Researcher: The starting design is a nanobody against an XRE-family helix-turn-helix DNA-binding transcriptional regulator from Lactonifactor. How does it sit?

Target: MEEKQTEIWSRIGANLRNCRQVQGLTQEELGNRLGVTRNYICSLEKGKCNPTVERIWKISKILDVSMETILRGTEDAVED

Starting design: QVQLQESGGGLVQAGGSLRLSCKASGITSSISITTWYRQAPGKERELVALIFRSGIPDTVDSVKGRFTISRDNVQNTVYLEMNNLKPEDTAVYYCNAFISRTGVAYWGQGTQVTVSS

Here is the predicted structure of the unmutated complex.
């Protein structure tokens, strides 16, 4: 684990996974819509990526959710 | 309750610079993430930049290298430094304060930025 911001990205990843599952999309289907591999989506959801804010924004549009939904709970982990 | 006031907008020549401010008042210690959005006439509001309370910033590719987001915790103010402005940057700029614990967000009234060629 080299990433200093691992807990923020882990929370974002978990939120993204939940939103994707609510929409009934596979990782492959989300990857296709975003122009990335299924493996990238898998890593993103595990918090192993440092996605840009622009990428997160694009995913929010694909999943029809707010940025607030994706970012919920991130600061709670950081405050500890 | 959190209230946000944007300032620093105005008319500027292309290539110029502006610094926008988003000053928060009320229960500001609960704000987790501050985000700048912009909306040009007839277009959807779009993300520009955000900064976490921890100080981690990010900006979208179209403004990367030109815009910098920063925060001053003493003043409860988040800044958007905009350099090398282009006519396509013309928009109303809004700040958004998000409380990640509760999922509640607050919006400012917006500040107009107009970049003339």

Modeller: The structures are models, and every binding outcome is a prediction drawn from them. Numbering is sequential along each chain.

The binder's Y37, L47 and L50 cover the target's helical V53 and W57, while its I33 rests on L71 and F52 on I8. CDR3 runs from the target's E68 along the loop from R72 to D76. This design is our first template, replaced whenever a mutant improves on it.

Researcher: The binder's S54, in CDR2, grazes the target's E75. Does S54N reduce binding?

Modeller: Yes, predicted binding falls. The mutant has no reliable pose, and so faint an original contact doesn't explain why.

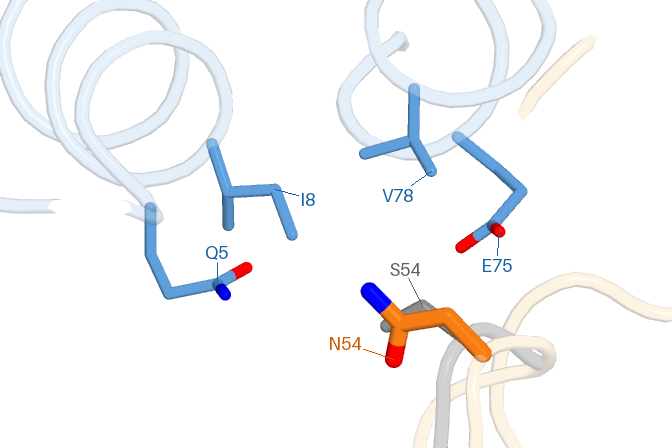
S54N laid onto the template's pose near Q5, I8 and E75, with the old side chain gray, the new one orange and target residues blue. In every panel, a dashed line is a polar contact in that particular model; the text goes by what most predictions agree on, which may be fewer bonds.

Researcher: G103, in CDR3, brushes the target's R72. Is the G103Y mutant going to bind worse?

Modeller: No, about equally, by prediction. The tyrosine lies against R72, apparently without net benefit, so we keep glycine.

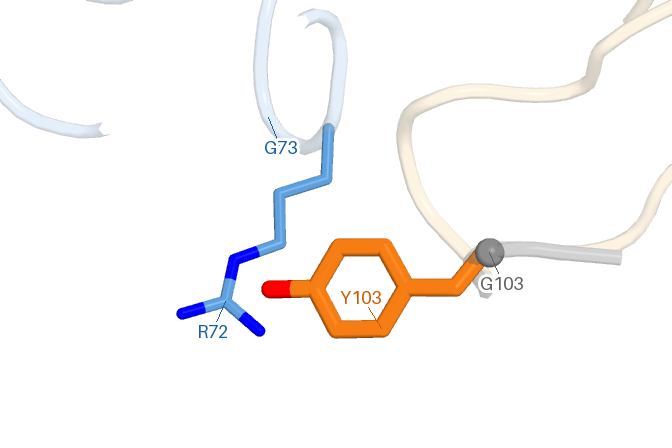
G103Y beside the target's R72 and G73.

Researcher: F98, in CDR3, sits against the target's E68, L71 and R72. How would F98R change engagement?

Modeller: Predicted engagement weakens greatly, with no dependable pose. Perhaps, in this template, arginine cannot make up for the ring's packing.

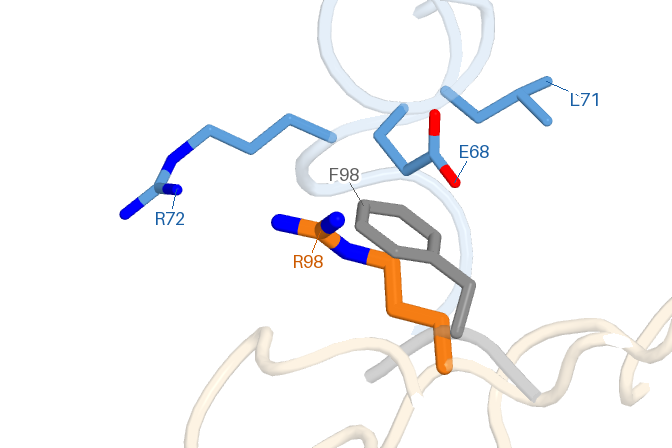
F98R laid onto the template's pose near the target's E68, L71 and R72.

Researcher: L50, in CDR2, touches the target's V53. Does L50I make this a weaker binder?

Modeller: No, a stronger one in the prediction, and it becomes the template. Isoleucine still touches V53. It branches closer to the backbone and may fit this hydrophobic surface better, though the contacts show no difference.

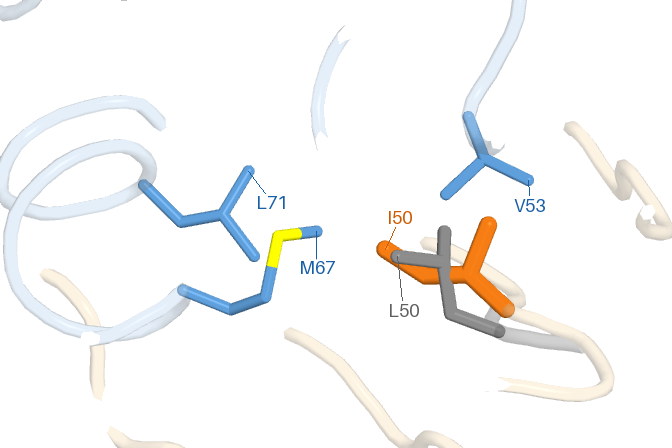
L50I with the target's V53, M67 and L71.

Researcher: S100, in CDR3, touches the target's R72 and hydrogen-bonds to the backbones of G73 and E75. Does S100A reduce binding?

Modeller: Yes, the model has it binding less well. Alanine rests against T74 and E75 without those bonds. The binder's E44 gains a salt bridge to K61, but its T102 loses a backbone bond to R72. The serine hydroxyl probably helps align CDR3 with the target's loop.

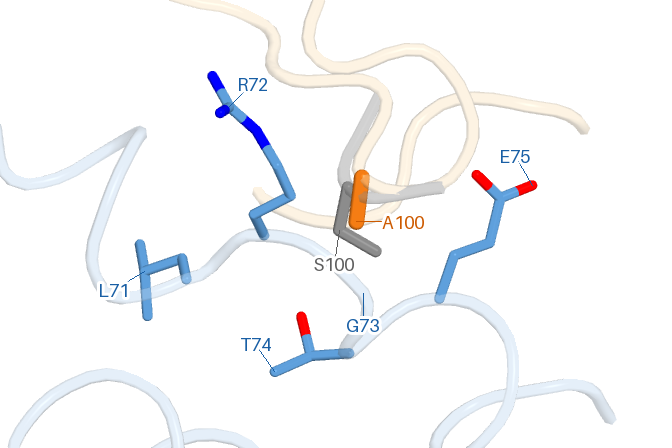
S100A along the target's L71 to E75.

Researcher: Take that same serine, with its bonds to G73 and E75. Is the S100M mutant going to bind worse?

Modeller: Yes, far worse by prediction, and no convincing pose emerges. Methionine lacks the hydroxyl, as alanine does, and its length may also crowd the loop. Serine stays.

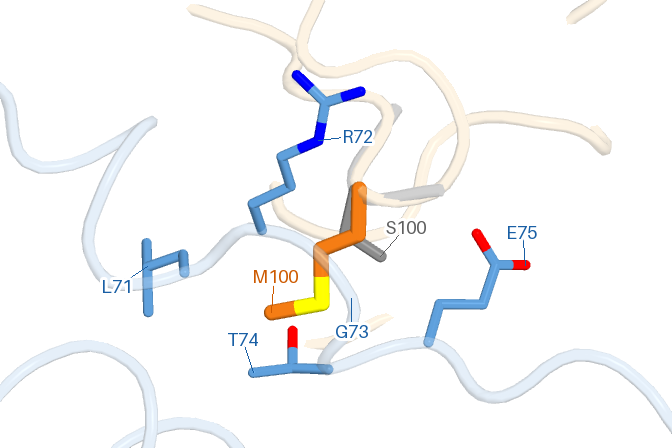
S100M laid onto the template's pose along the target's L71 to E75.

Researcher: I33, in CDR1, rests on the target's L71. How would I33L change engagement?

Modeller: It is predicted to weaken sharply, leaving no trustworthy pose. The two side chains are equally large and similarly hydrophobic, so I suspect shape matters here.

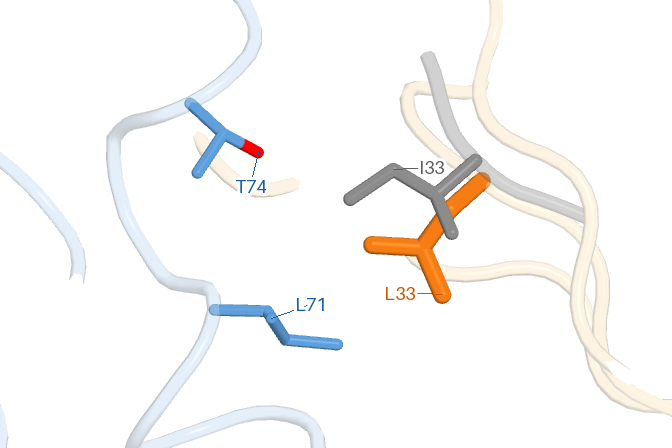
I33L near the target's L71 and T74.

Researcher: With I50 in place, G103 still only skims the target's R72. Does G103Y make this template a weaker binder?

Modeller: Yes, weaker in the model. Tyrosine touches E68, T69 and R72 and hydrogen-bonds to T69, but the binder's S100 and T102 lose their backbone bonds to G73 and R72. Seating the ring may pull CDR3 out of line. In neither template do its extra contacts pay off.

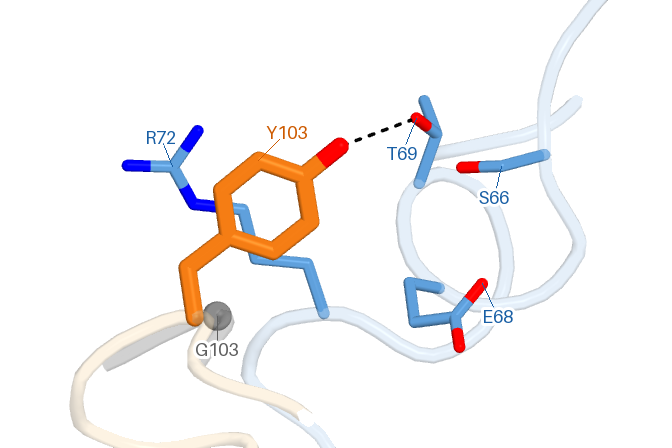
G103Y among the target's E68, T69 and R72.

Researcher: F98 in this template also lies against the target's E68, L71 and R72. Does F98R reduce binding here?

Modeller: No, it increases predicted binding, and we carry it forward. Arginine hydrogen-bonds to the backbone of E68 and touches R72 and E75. The binder's I50 now reaches L71, F52 reaches W9 and S54 bonds to Q5, while S100 and T102 give up their bonds to G73 and R72.

Only L50I separates this from the earlier F98R mutant. Isoleucine may permit a shifted seating in which arginine suits the acidic surroundings.

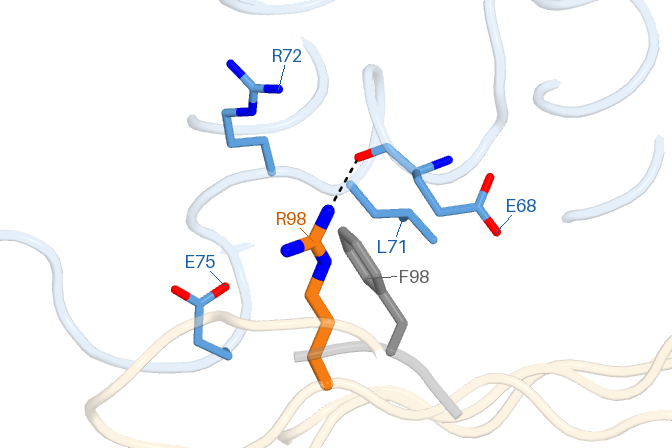
F98R with the target's E68, L71, R72 and E75.

Researcher: R101, in CDR3, now has just a glancing contact with the target's D76. Is the R101W mutant going to bind worse?

Modeller: Yes, much worse, the prediction says, with no reliable pose. That contact alone doesn't explain it. Losing positive charge near an acidic loop could matter, as could the rigid ring.

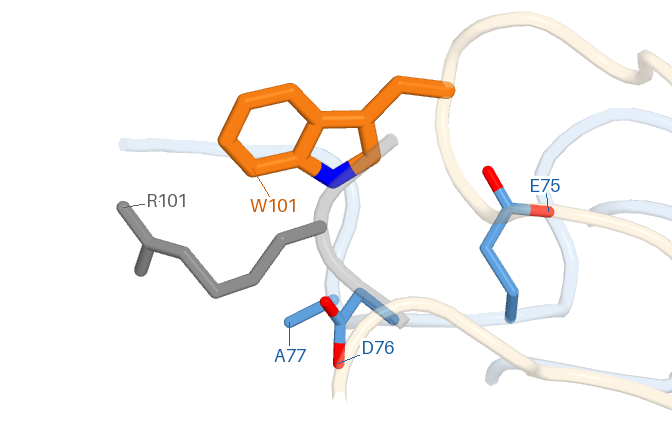
R101W laid onto the template's pose near the target's E75, D76 and A77.

Researcher: I56, in CDR2, touches the target's Q5, and G103 grazes E75. How would I56R/G103R change engagement?

Modeller: It strengthens modelled engagement, and both changes enter the template. R56 forms a salt bridge with E79, while R103 lies against E75 and bonds to it through its own backbone. The binder's F52 also reaches E79, and S54 switches its hydrogen bond from Q5 to E79. Added positive charge plausibly suits the target's acidic tail, but neither change can be credited alone.

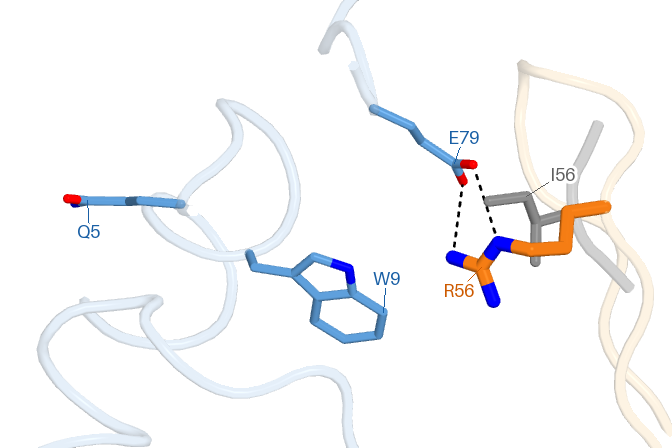
The I56R change with the target's Q5, W9 and E79.

Researcher: R98 now hydrogen-bonds to the target's backbone at E68 and L71 and forms a salt bridge with E75. Does going back with R98F make this a weaker binder?

Modeller: Yes, far weaker, as predicted binding goes. Phenylalanine touches only E68. The binder's S32 also loses its bond to E75, Y37 leaves M67 and F52 leaves E79. Although the ring serves in the starting design, this arrangement seems to depend on arginine's polar bonds.

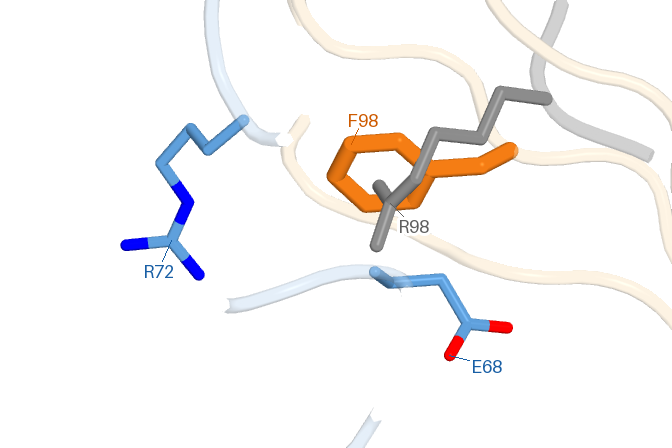
R98F near the target's E68 and R72, with the template binder laid onto the mutant's pose.

Researcher: Starting again from R98 and its bonds to E68, L71 and E75, does R98L reduce binding?

Modeller: Yes, predicted binding drops steeply. Leucine also touches just E68, and the same S32, Y37 and F52 contacts disappear. A smaller hydrophobic group fares no better, which points to the missing charge and hydrogen-bond donors.

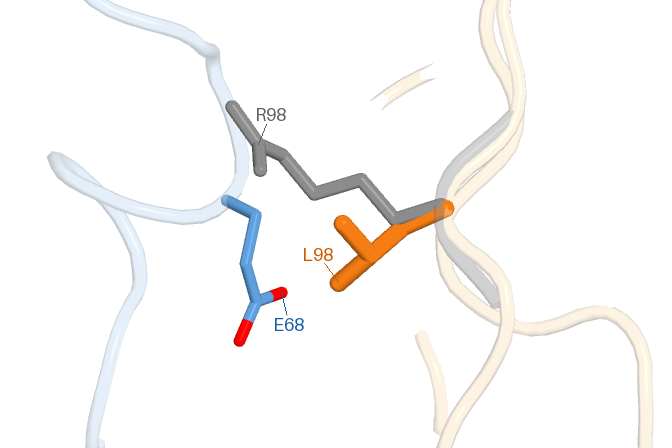
R98L beside the target's E68, with the template binder laid onto the mutant's pose.

Researcher: S54 hydrogen-bonds to the target's E79, and R56 has its salt bridge there. Is the S54N/R56I mutant going to bind worse?

Modeller: Yes, it is expected to bind worse. N54 touches E3 and I8 and bonds to Q5, while I56 returns to Q5. F52 leaves E79 too, and R98 loses its bond to L71. The new contacts apparently don't replace the hold on E79, though this pair can't apportion the loss.

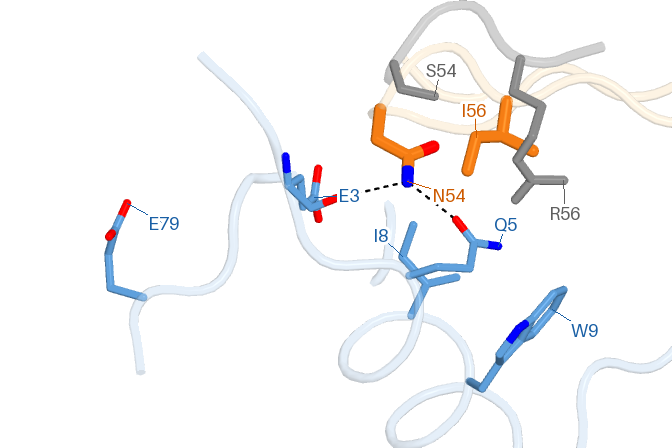
S54N/R56I among the target's E3, Q5, I8, W9 and E79.

Researcher: In this template, R101 bonds through its backbone to the target's D76. How would R101W change engagement?

Modeller: Computed engagement weakens greatly. Tryptophan finds no lasting contact, and R98 loses its bond to L71. A backbone bond needs no arginine in principle, so the side chain may contribute through overall charge or by shaping CDR3.

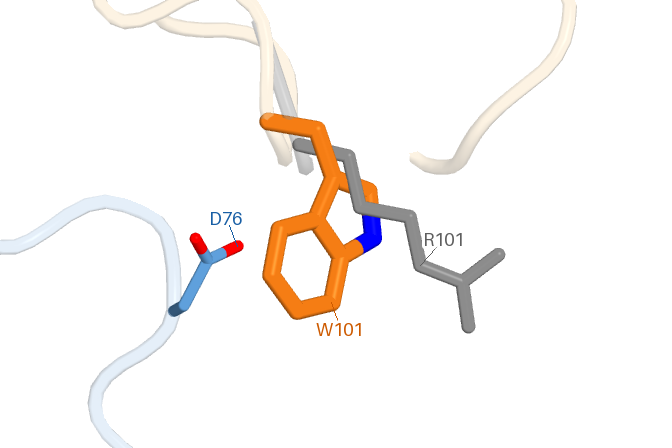
R101W near the target's D76.

Researcher: S54 both touches and hydrogen-bonds to the target's E79. Does S54N on its own make this a weaker binder?

Modeller: Yes, weaker by prediction, even with R56 retained. Asparagine touches I8 instead. The binder also loses F52's contact with E79, R98's bond to L71 and S100's bond to D76. Since asparagine also hurts the starting design, serine's small size may matter alongside its bond to E79.

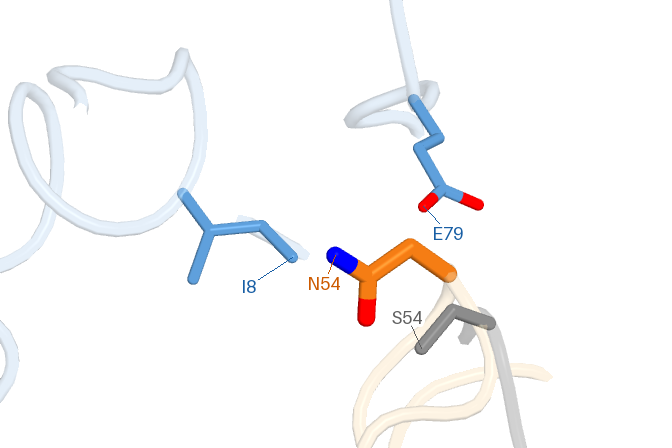
S54N with the target's I8 and E79.

Researcher: R98 links the target's E68, L71 and E75. Does R98E reduce binding?

Modeller: Yes, the predicted loss is large, and no credible pose remains. Glutamate cannot donate those hydrogen bonds and would probably repel E68 and E75.

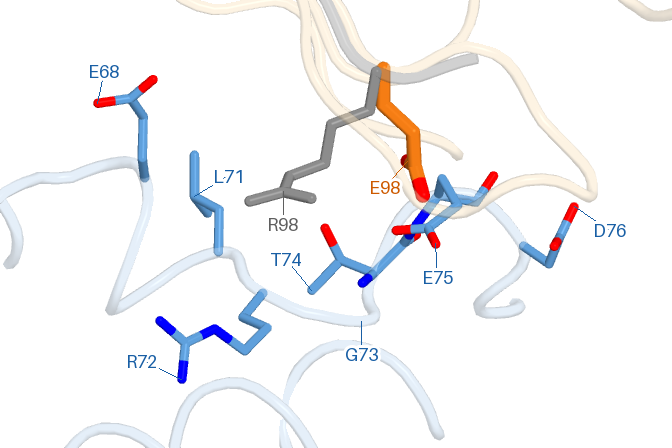
R98E laid onto the template's pose beside the target's E68 and L71 to D76.

Researcher: I33 still rests on the target's L71. Is the I33D mutant going to bind worse?

Modeller: Yes, far worse in the prediction, without a dependable pose. Aspartate likely removes the hydrophobic fit, as well as putting negative charge against a leucine and near E75.

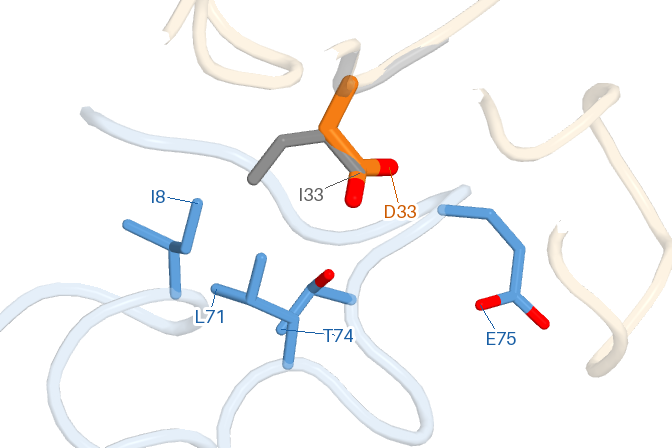
I33D laid onto the template's pose near the target's I8, L71 and E75.

Researcher: Which design comes out best overall?

Modeller: The template carrying L50I/I56R/F98R/G103R. It is predicted to bind far better than the start, with moderate confidence in its interface.

Final design: QVQLQESGGGLVQAGGSLRLSCKASGITSSISITTWYRQAPGKERELVAIIFRSGRPDTVDSVKGRFTISRDNVQNTVYLEMNNLKPEDTAVYYCNARISRTRVAYWGQGTQVTVSS

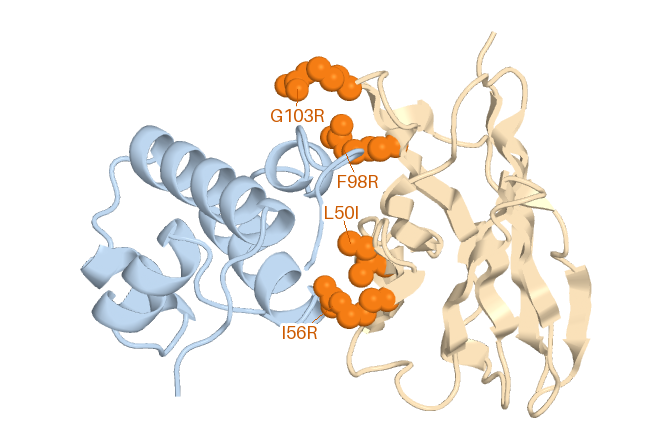
The final complex, with the target pale blue, the binder pale orange and side chains that differ from the start as orange spheres.

Researcher: So what does this target want from a binder?

Modeller: The predictions favor hydrophobic packing on its helices, paired with positive charge and hydrogen-bond donors along its acidic tail. For the packing, they prefer isoleucine at binder positions 33 and 50, against the target's L71 and V53. The binder's Y37, L47 and F52 cover M67, W57, I8 and W9, though none of those three is varied here.

For the polar side, they favor R98 between the target's E68, L71 and E75, but only in designs carrying I50. They also favor keeping R101 near D76, and adding R56 and R103, as a pair, toward E79 and E75. Small hydroxyl side chains suit positions 54 and 100, bonding to E79 and D76.

They argue against leucine or aspartate at 33, asparagine at 54, alanine or methionine at 100, tryptophan at 101 and tyrosine at 103. Once the arginine network is in place, they also argue against a hydrophobic or acidic residue at 98.